Antibody side-chain swaps against a Flavobacteriales DUF2132 protein

The target is a DUF2132 domain-containing protein from a Flavobacteriales bacterium, and the sequence may cover just one domain.

Target sequence: MKRKTLVVMILELVEEYGWKELSELTRVSTFRKSPDFTTSLKYLHKTPSAKKKVEDLYFKMVTEKDSGNSIAVFSSVACEVYL

Starting antibody Fv: VH: QVQLPESGPRLVKPSETLSLTCSVSGESITSRYIFWTWIRQHPGKGLEWIGNIFYNGDTNYSPSLKTRLTISIDTSKNQFYLRLNSATAADTAVYYCARLRFTKGEDYDDIGHIDVWGQGTTVTVSS VL: DIVMTQSPLSLPVTPGEPASISCRSSQSYYDEDLKNSADWYLQKPGQSPQLLIYLASKRASGVPDRFSGSGSGTYFTLKISRVEAEDVGVYYCMQDIFLLATFGQGTKVEIK

The predicted pose of the binder on its target:
């Protein structure tokens, strides 16, 4: 899979989860407090740890859709089990 | 072939709302990786970005216009809209709609480019 | 709040002569994803703008190879190796880092 730009990743993640759930899954409060693309992109660009959380979630989302599997996912925000 | 015709009143009175429509043809307005964009050009002057909208309704606005500006989208009509409240003569310009497109896949740059422009519509704000 | 500053603002040329236009951004983002952060547009008389160069150096479809772009970070250059009469118009640089687009002031290229 070719690397996606941060803009593309955020677009697809927001489309899939929305800003509120994206904040919960990544533990990035900026997505809840300032749910807009410009603020979020500025924050992620300045904050490598948050950028990595977004990248990891994006990769996981893409992998799960490609495989078609329901996979249990543990999150530091809330422990959720996927069927 | 994507086309972006602008429409709306060509004359607006001061203090009234400037309202324009961009009708997207040849492509769905819900196409991924696109921000639908408004740009204006004052008489004899350069290009000024106004704002853009993603098909889910999320917007980004020019800081100088943000307090008066609303950009909205109607996916069922394949249209997006510009509303600029409290118009003044300083809002007289040619208004363009445009397609800001992000390339999927090959480049690592987070930079879009405007690859389609409307023909522009002149709006005059005058008593 | 990124400002794009073009130089020169007016550029009279003789056909066959080279031309060079510069654009400086007020901020530098030296991430690999942002370093090629400028596009170039041409607005010919009476027309809408059209894309010439994107990602600082890539020519848009149908753009002649006499047009070239270079630069990264805060300083970008558009060059026309041999100006033709059809190249007259106003050239704009633009950046859209973080989805906040800003244009340079424009450079008017005209035959002297």
């Amino acid at each position: 899979m070719k690397r996606k730009t941060l803009v593309v990743m955020i677009l697809e993640l927001v489309e899939e989860y929305g800003w509120k759930e994206l904040s919960e899954l990544t533990r990035v409060s900026t997505f809840r407090k300032s749910p807009d693309f410009t603020t979020s992109l500025k924050y992620l660009h300045k904050t490598p740890s948050a950028k990595k959380k977004v990248e990891d979630l994006y990769f996981k989302m893409v992998t799960e859709k490609d495989s078609g599997n329901s996979i249990a996912v543990f999150s530091s925000v809330a422990c959720e089990v996927y069927l | 072939q994507v086309q972006l015709p602008e429409s709306g009143p060509r004359l607006v009175k001061p203090s009234e709302t400037l309202s324009l429509t961009c009708s997207v043809s040849g492509e769905s307005i819900t196409s991924r990786y696109i921000f639908w964009t408004w740009i204006r050009q004052h008489p004899g002057k350069g290009l000024e970005w106004i704002g853009n909208i993603f098909y889910n309704g999320d917007t980004n606005y020019s800081p100088s216009l943000k307090t008066r500006l609303t950009i909205s989208i109607d996916t069922s009509k394949n249209q997006f809209y510009l509303r600029l409240n409290s118009a003044t003569a300083a809002d007289t310009a040619v208004y363009y709609c445009a397609r800001l497109r992000f390339t999927k896949g090959e480049d690592y740059d987070d930079i879009g480019h405007i690859d389609v422009w409307g023909q522009g519509t002149t709006v005059t704000v005058s008593s | 709040d990124i400002v794009m500053t073009q130089s020169p603002l007016s550029l009279p040329v003789t056909p066959g002569e080279p031309a060079s236009i510069s654009c400086r951004s007020s901020q530098s983002y030296y991430d690999e994803d942002l370093k090629n952060s400028a596009d170039w547009y041409l607005q010919k008389p009476g027309q809408s703008p059209q894309l010439l160069i994107y990602l600082a150096s890539k020519r848009a479809s149908g753009v002649p190879d006499r047009f070239s772009g270079s630069g990264s970070g805060t300083y970008f250059t558009l060059k026309i190796s041999r100006v033709e009469a059809e190249d007259v118009g106003v050239y704009y640089c633009m950046q859209d880092i973080f989805l906040l687009a800003t244009f340079g002031q424009g450079t008017k290229v005209e035959i002297k």

The site is mostly helical, taking in parts of the target from K2 to W19 and from P35 to E55. Binder residues are marked HC (heavy chain) or LC (light chain) and numbered sequentially along each chain; unmarked residues are the target's. Each step alters the incumbent, the best design so far, and is compared with it. All structures and binding outcomes are computed, and none has been checked by experiment.

Step 1. Q: Is predicted binding tighter or looser after HC F35->I and HC D110->L? A: Looser. In CDR-H1, HC F35 rests against L11 and F37, whereas isoleucine holds no lasting contact. In CDR-H3, HC 110 trades T5 and V7 for V8. Other residues gain packing, but the LC D31 salt bridge to K51 goes. Losing the ring may matter, though the paired swaps prevent a firm assignment.

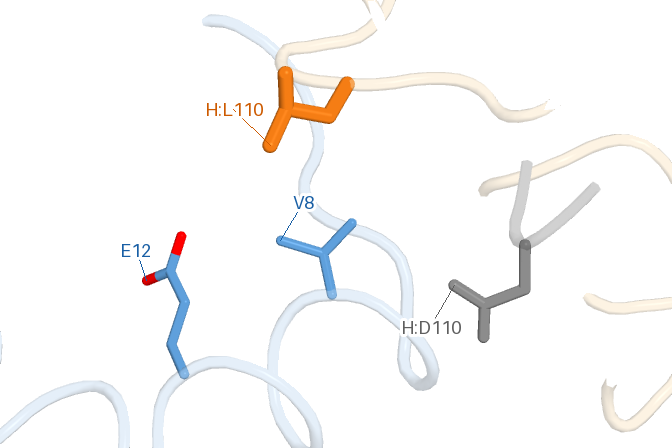
HC D110->L near target V8 and E12, with the old binder laid onto the new pose, the old side chain gray, the new one orange and target residues blue. Throughout, dashed lines are the polar contacts of just the one model drawn; the discussion ignores those that don't recur across predictions.

Step 2. Q: Does LC L99->E make the modelled association less stable? A: Yes, far less stable. This CDR-L3 leucine sits against F37 and L41. With glutamate, no reliable pose emerges, so its contacts cannot be read. A charge probably costs too much to bury against these nonpolar side chains.

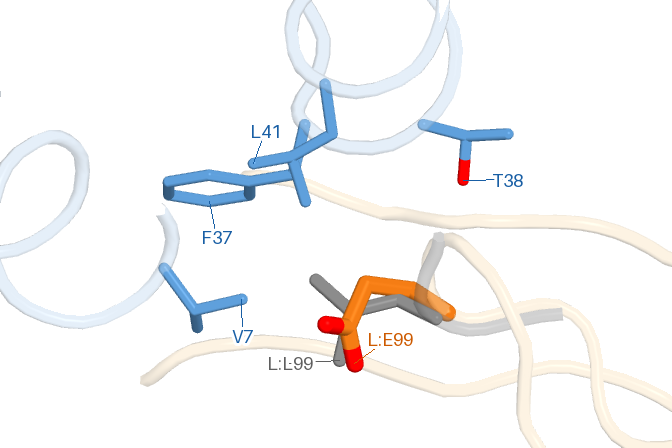
LC L99->E with target V7, F37, T38 and L41.

Step 3. Q: Do HC E106->D and LC F98->L weaken or strengthen predicted binding? A: They weaken it. HC 106 in CDR-H3 loses only a glancing touch on K2. In CDR-L3, LC F98 lies across L41, K42 and H45 and hydrogen-bonds to T38 through its backbone, while leucine keeps just K42. That shrunken footprint is the likelier cause.

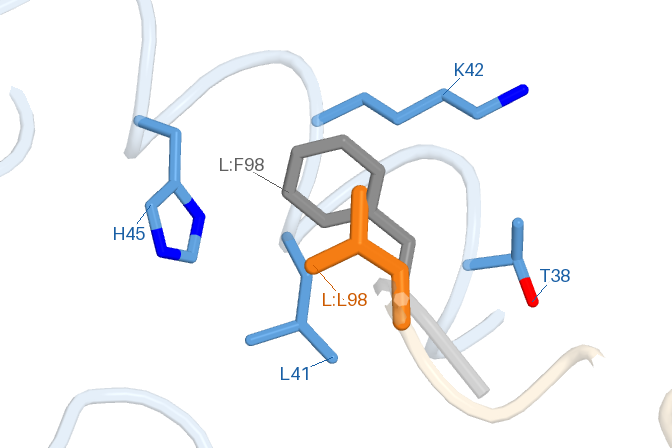
LC F98->L with target T38, L41, K42 and H45.

Step 4. Q: Compared with the incumbent, does the version with HC G105->Q and LC L99->F have improved predicted binding? A: No, it declines. HC 105 in CDR-H3 goes from brushing K2 to brushing K2 and T5. Phenylalanine at LC 99 retains F37 and L41 and adds V7. The contacts do not explain the decline; an awkward fit for the ring or the loss of glycine's flexibility could contribute.

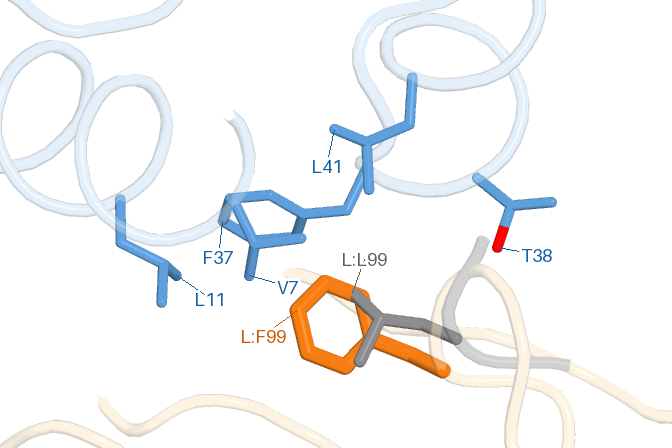
LC L99->F with target V7, L11, F37, T38 and L41.

Step 5. Q: Is combining HC D109->P with LC L100->W neutral for predicted binding? A: No, it is detrimental. HC 109 in CDR-H3 only grazes T5 either way. LC 100 in CDR-L3 leaves T38 for K42, and the LC D33 salt bridge to K51 disappears. The bulky indole may displace the light chain, or proline may constrain its own loop.

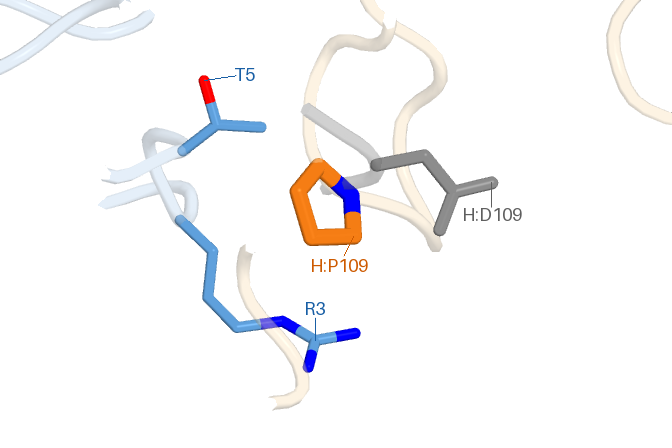
HC D109->P near target R3 and T5, with the old binder laid onto the new pose.

Step 6. Q: How is predicted binding affected by HC F102->M and LC L34->S? A: Negatively. Methionine preserves the CDR-H3 contact with V7, but the small serine in CDR-L1 gives up leucine's packing on H45. LC L99 gains V7, while LC D31 loses its salt bridge to K51. Neither swap can be singled out.

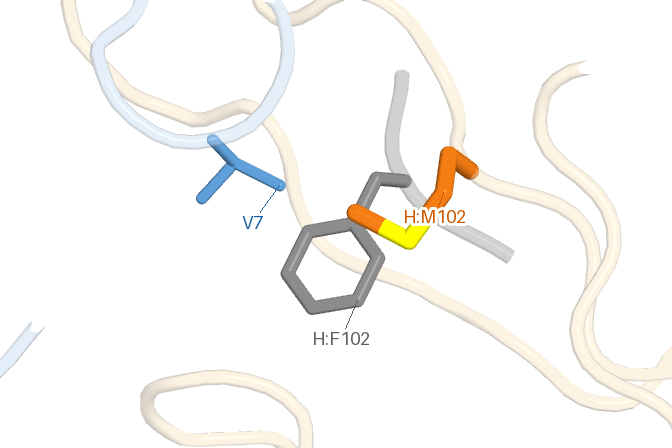
HC F102->M with target V7.

Step 7. Q: Is modelled binding tighter or looser after HC D58->N and HC D110->G? A: Tighter. In CDR-H2, HC N58 keeps aspartate's hydrogen bond to W19 and packing on F37, and adds a bond to the P35 backbone, which suits an amide's ability to donate hydrogen. HC G110 exchanges packing on T5 and V7 for a backbone hydrogen bond to T5, and neighboring HC D109 pairs backbone to backbone with R3. Glycine may let the loop settle closer. Although the LC D31 bridge to K51 is lost, both swaps enter the incumbent, sharing the credit.

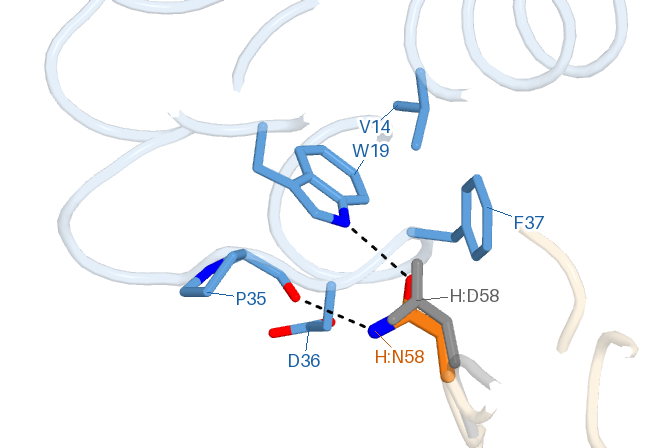
HC D58->N with target V14, W19, P35, D36 and F37.

Step 8. Q: Do HC I111->N and LC L34->N make the predicted association less stable? A: No, stability is about the same. HC 111 in CDR-H3 has no persistent contact before or after. LC L34 has none in this incumbent, but asparagine hydrogen-bonds to H45. HC K104 gains a salt bridge to E12, while HC D109 loses its links to R3 and K4. Gains and losses may cancel, and the incumbent stays.

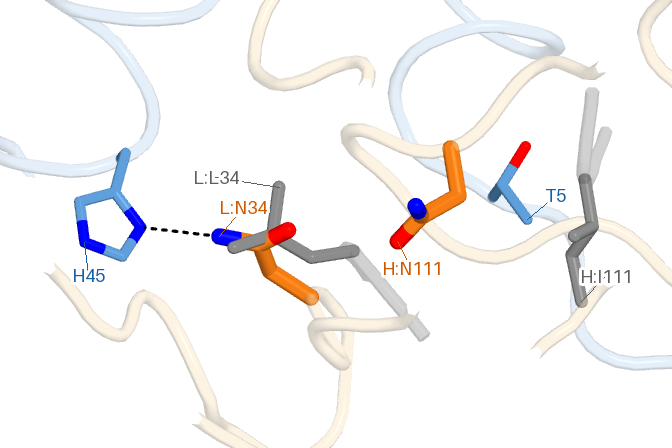
LC L34->N and HC I111->N with target T5 and H45.

Step 9. Q: Does LC L99->P weaken or strengthen modelled binding? A: It weakens it greatly. Leucine here reaches V7, F37 and L41, while proline meets F37 and T38. Adjacent LC F98 shifts toward V7 and F37, losing K42 and its backbone bond to T38. Proline probably both distorts CDR-L3 and fills the nonpolar patch poorly.

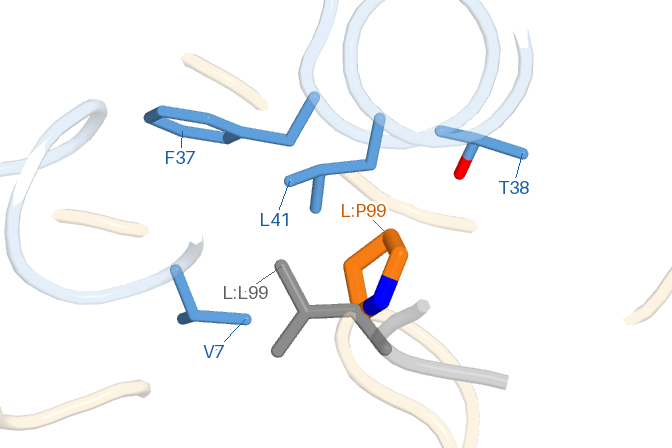
LC L99->P with target V7, F37, T38 and L41.

Step 10. Q: Against the incumbent, does the HC N60->S version show improved predicted binding? A: Yes, it improves. This CDR-H2 asparagine hydrogen-bonds to both the side chain and backbone of T38; serine keeps only the side-chain bond. HC R32 and HC D109 also shed contacts, so contacts do not account for the gain. A compact hydroxyl may simply fit better beside T38. The swap joins the incumbent.

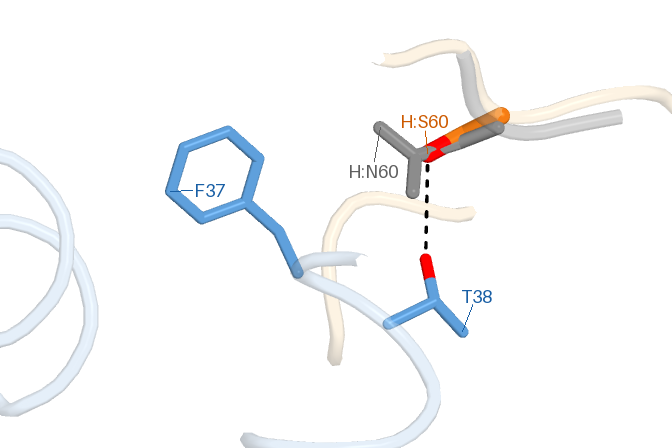
HC N60->S with target F37 and T38.

Step 11. Q: Is HC F35->G a neutral change for predicted binding? A: No, it is strongly detrimental. Packing on L11 and F37 vanishes with the ring, and HC N58 loses its bond to P35. HC F102 picks up L11, apparently without compensating. This lone swap supports the suspicion from step 1 that the ring fills an important nonpolar space.

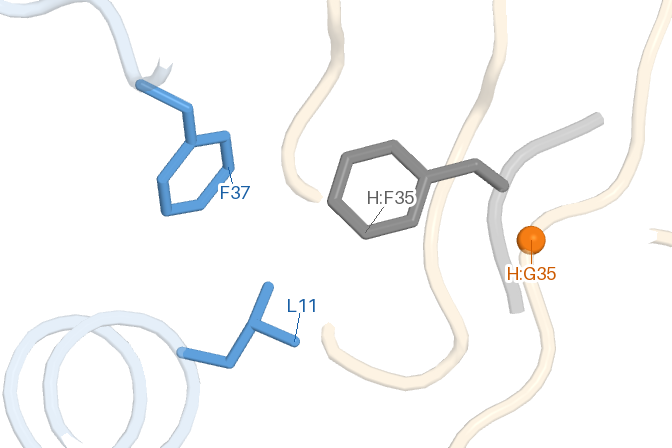
HC F35->G with target L11 and F37.

Step 12. Q: How is modelled binding affected by LC D31->L and LC F98->L? A: Very negatively. In CDR-L1, LC D31 packs against and hydrogen-bonds to H45; leucine does neither. LC L98 holds L41 and K42 but loses H45 and the backbone bond to T38. HC G105 gains a backbone bond to K2. Both swaps let go of H45, a plausible shared cause.

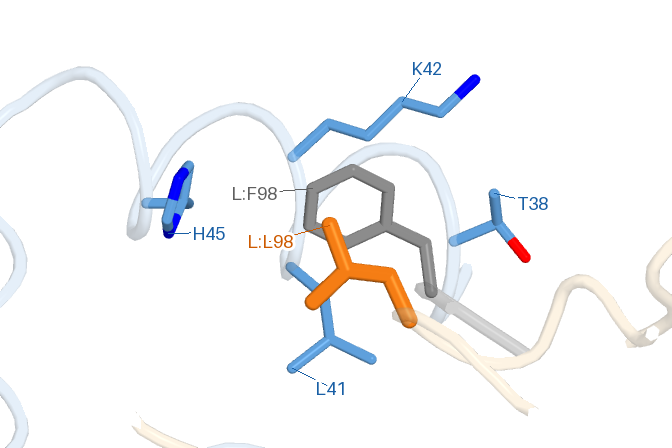
LC F98->L with target T38, L41, K42 and H45.

Step 13. Q: Is predicted binding tighter or looser after HC Y33->W? A: Much looser. The CDR-H1 tyrosine lies against E12 and hydrogen-bonds to it, while tryptophan scarcely reaches it. HC N58 also loses P35. New salt bridges, HC R32 to E12 and HC D109 to K2, fail to rescue the design. Tyrosine's shape and hydroxyl seem well matched to this carboxylate.

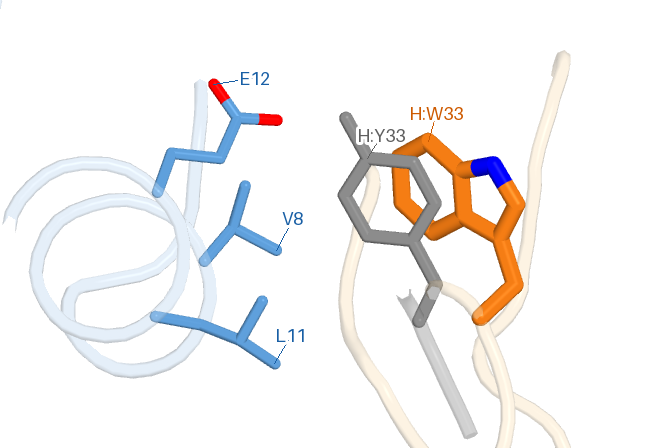
HC Y33->W with target V8, L11 and E12.

Step 14. Q: Do HC F54->Y and HC Y55->K make the modelled association less stable? A: No, it becomes more stable. In CDR-H2, HC Y54 preserves ring packing on L11 and F37, and HC K55 replaces a hydrogen bond to E15 with a salt bridge. HC N56 now contacts F37, and LC D31 regains K51. Charge pairing is a plausible contributor, though neither swap is tested alone. Both pass into the incumbent.

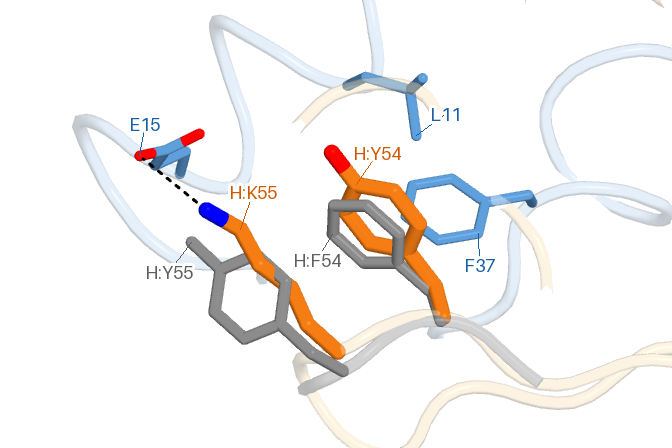
HC F54->Y and HC Y55->K with target L11, E15 and F37.

Step 15. Q: Does HC D109->E weaken or strengthen predicted binding? A: Neither; it holds steady. Aspartate just skims T5, whereas the longer glutamate packs against K4 and forms a salt bridge with it. Such a pair may be worth little if water competes for both charges. The incumbent is retained.

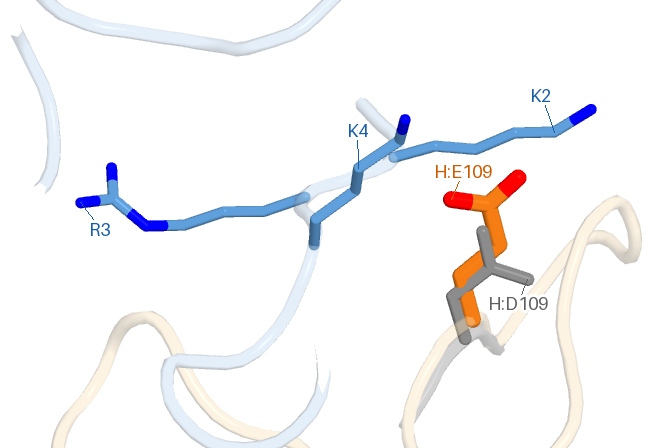
HC D109->E with target K2, R3 and K4.

Step 16. Q: Relative to the incumbent, does the version with HC R32->D and LC F98->W have improved predicted binding? A: No, it declines sharply. HC 32 in CDR-H1 loses its salt bridge to E15 and brings negative charge toward an acidic patch. LC W98 keeps all of phenylalanine's contacts, although LC L99 loses L41 and HC N56 loses F37. Charge reversal looks the likelier cause, but tryptophan's bulk may contribute.

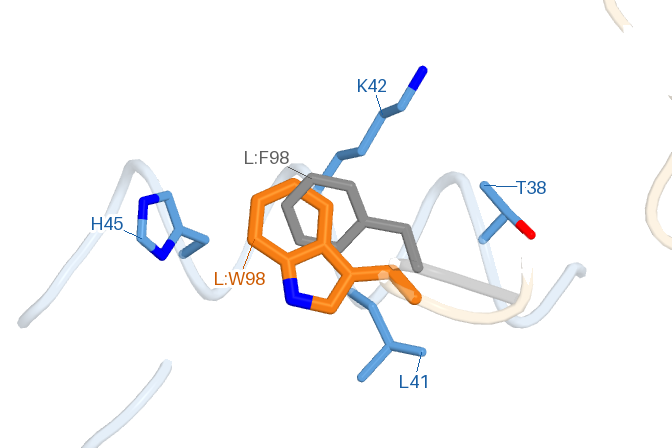
LC F98->W with target T38, L41, K42 and H45.

Step 17. Q: Is combining HC F35->R with LC D33->N neutral for modelled binding? A: No, it is highly detrimental. Arginine fails to hold nonpolar L11 and F37, and HC N56, HC N58 and HC F102 lose contacts with F37, P35 and V7, respectively. In CDR-L1, asparagine removes an unfavorable approach to E55 but also the salt bridge to K51. The result fits the earlier losses at HC 35, without clearing the LC swap.

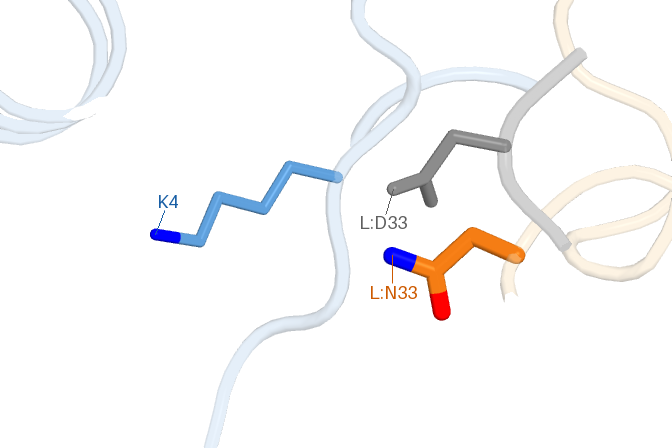
LC D33->N near target K4, with the old binder laid onto the new pose.

The overall best is the design from step 14, carrying HC F54->Y, HC Y55->K, HC D58->N, HC N60->S and HC D110->G. It is predicted to bind far better than the start, with a confidently modelled interface.

Final sequence: VH: QVQLPESGPRLVKPSETLSLTCSVSGESITSRYIFWTWIRQHPGKGLEWIGNIYKNGNTSYSPSLKTRLTISIDTSKNQFYLRLNSATAADTAVYYCARLRFTKGEDYDGIGHIDVWGQGTTVTVSS VL: DIVMTQSPLSLPVTPGEPASISCRSSQSYYDEDLKNSADWYLQKPGQSPQLLIYLASKRASGVPDRFSGSGSGTYFTLKISRVEAEDVGVYYCMQDIFLLATFGQGTKVEIK

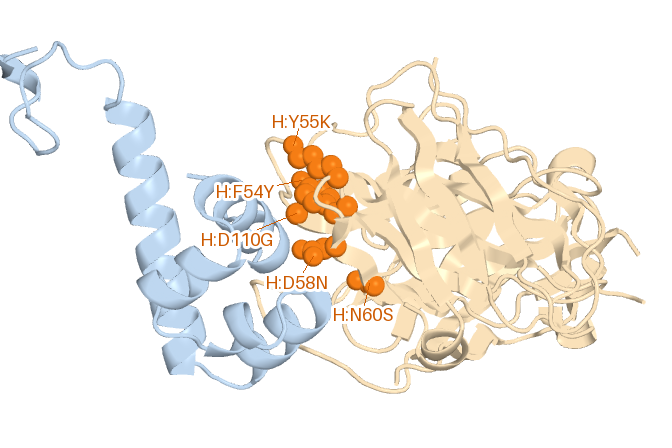
The whole final complex, with the target pale blue, the binder pale orange and side chains that differ from the start as orange spheres.

For this target, the predictions favor a nonpolar center over L11, F37 and L41, supplied by phenylalanine at HC 35, an aromatic ring at HC 54 and leucine at LC 99. Beside it, they favor LC F98 spanning L41, K42 and H45. Around that center they favor matched polar partners: HC Y33 for E12, positive HC R32 and HC K55 for E15, HC N58 for W19 and P35, a small HC S60 for T38, and acidic LC D31 and LC D33 for K51. HC G110 offers its backbone to T5.

The clearest single-swap evidence concerns HC 33, HC 35, HC 60 and LC 99; the other preferences rest on paired swaps. The predictions argue against charge or proline at LC 99, removing the ring at HC 35, tryptophan at HC 33 and, less certainly, leucine at LC 98 or an acid at HC 32. An added contact alone, such as a salt bridge to K4, does not ensure stronger predicted binding.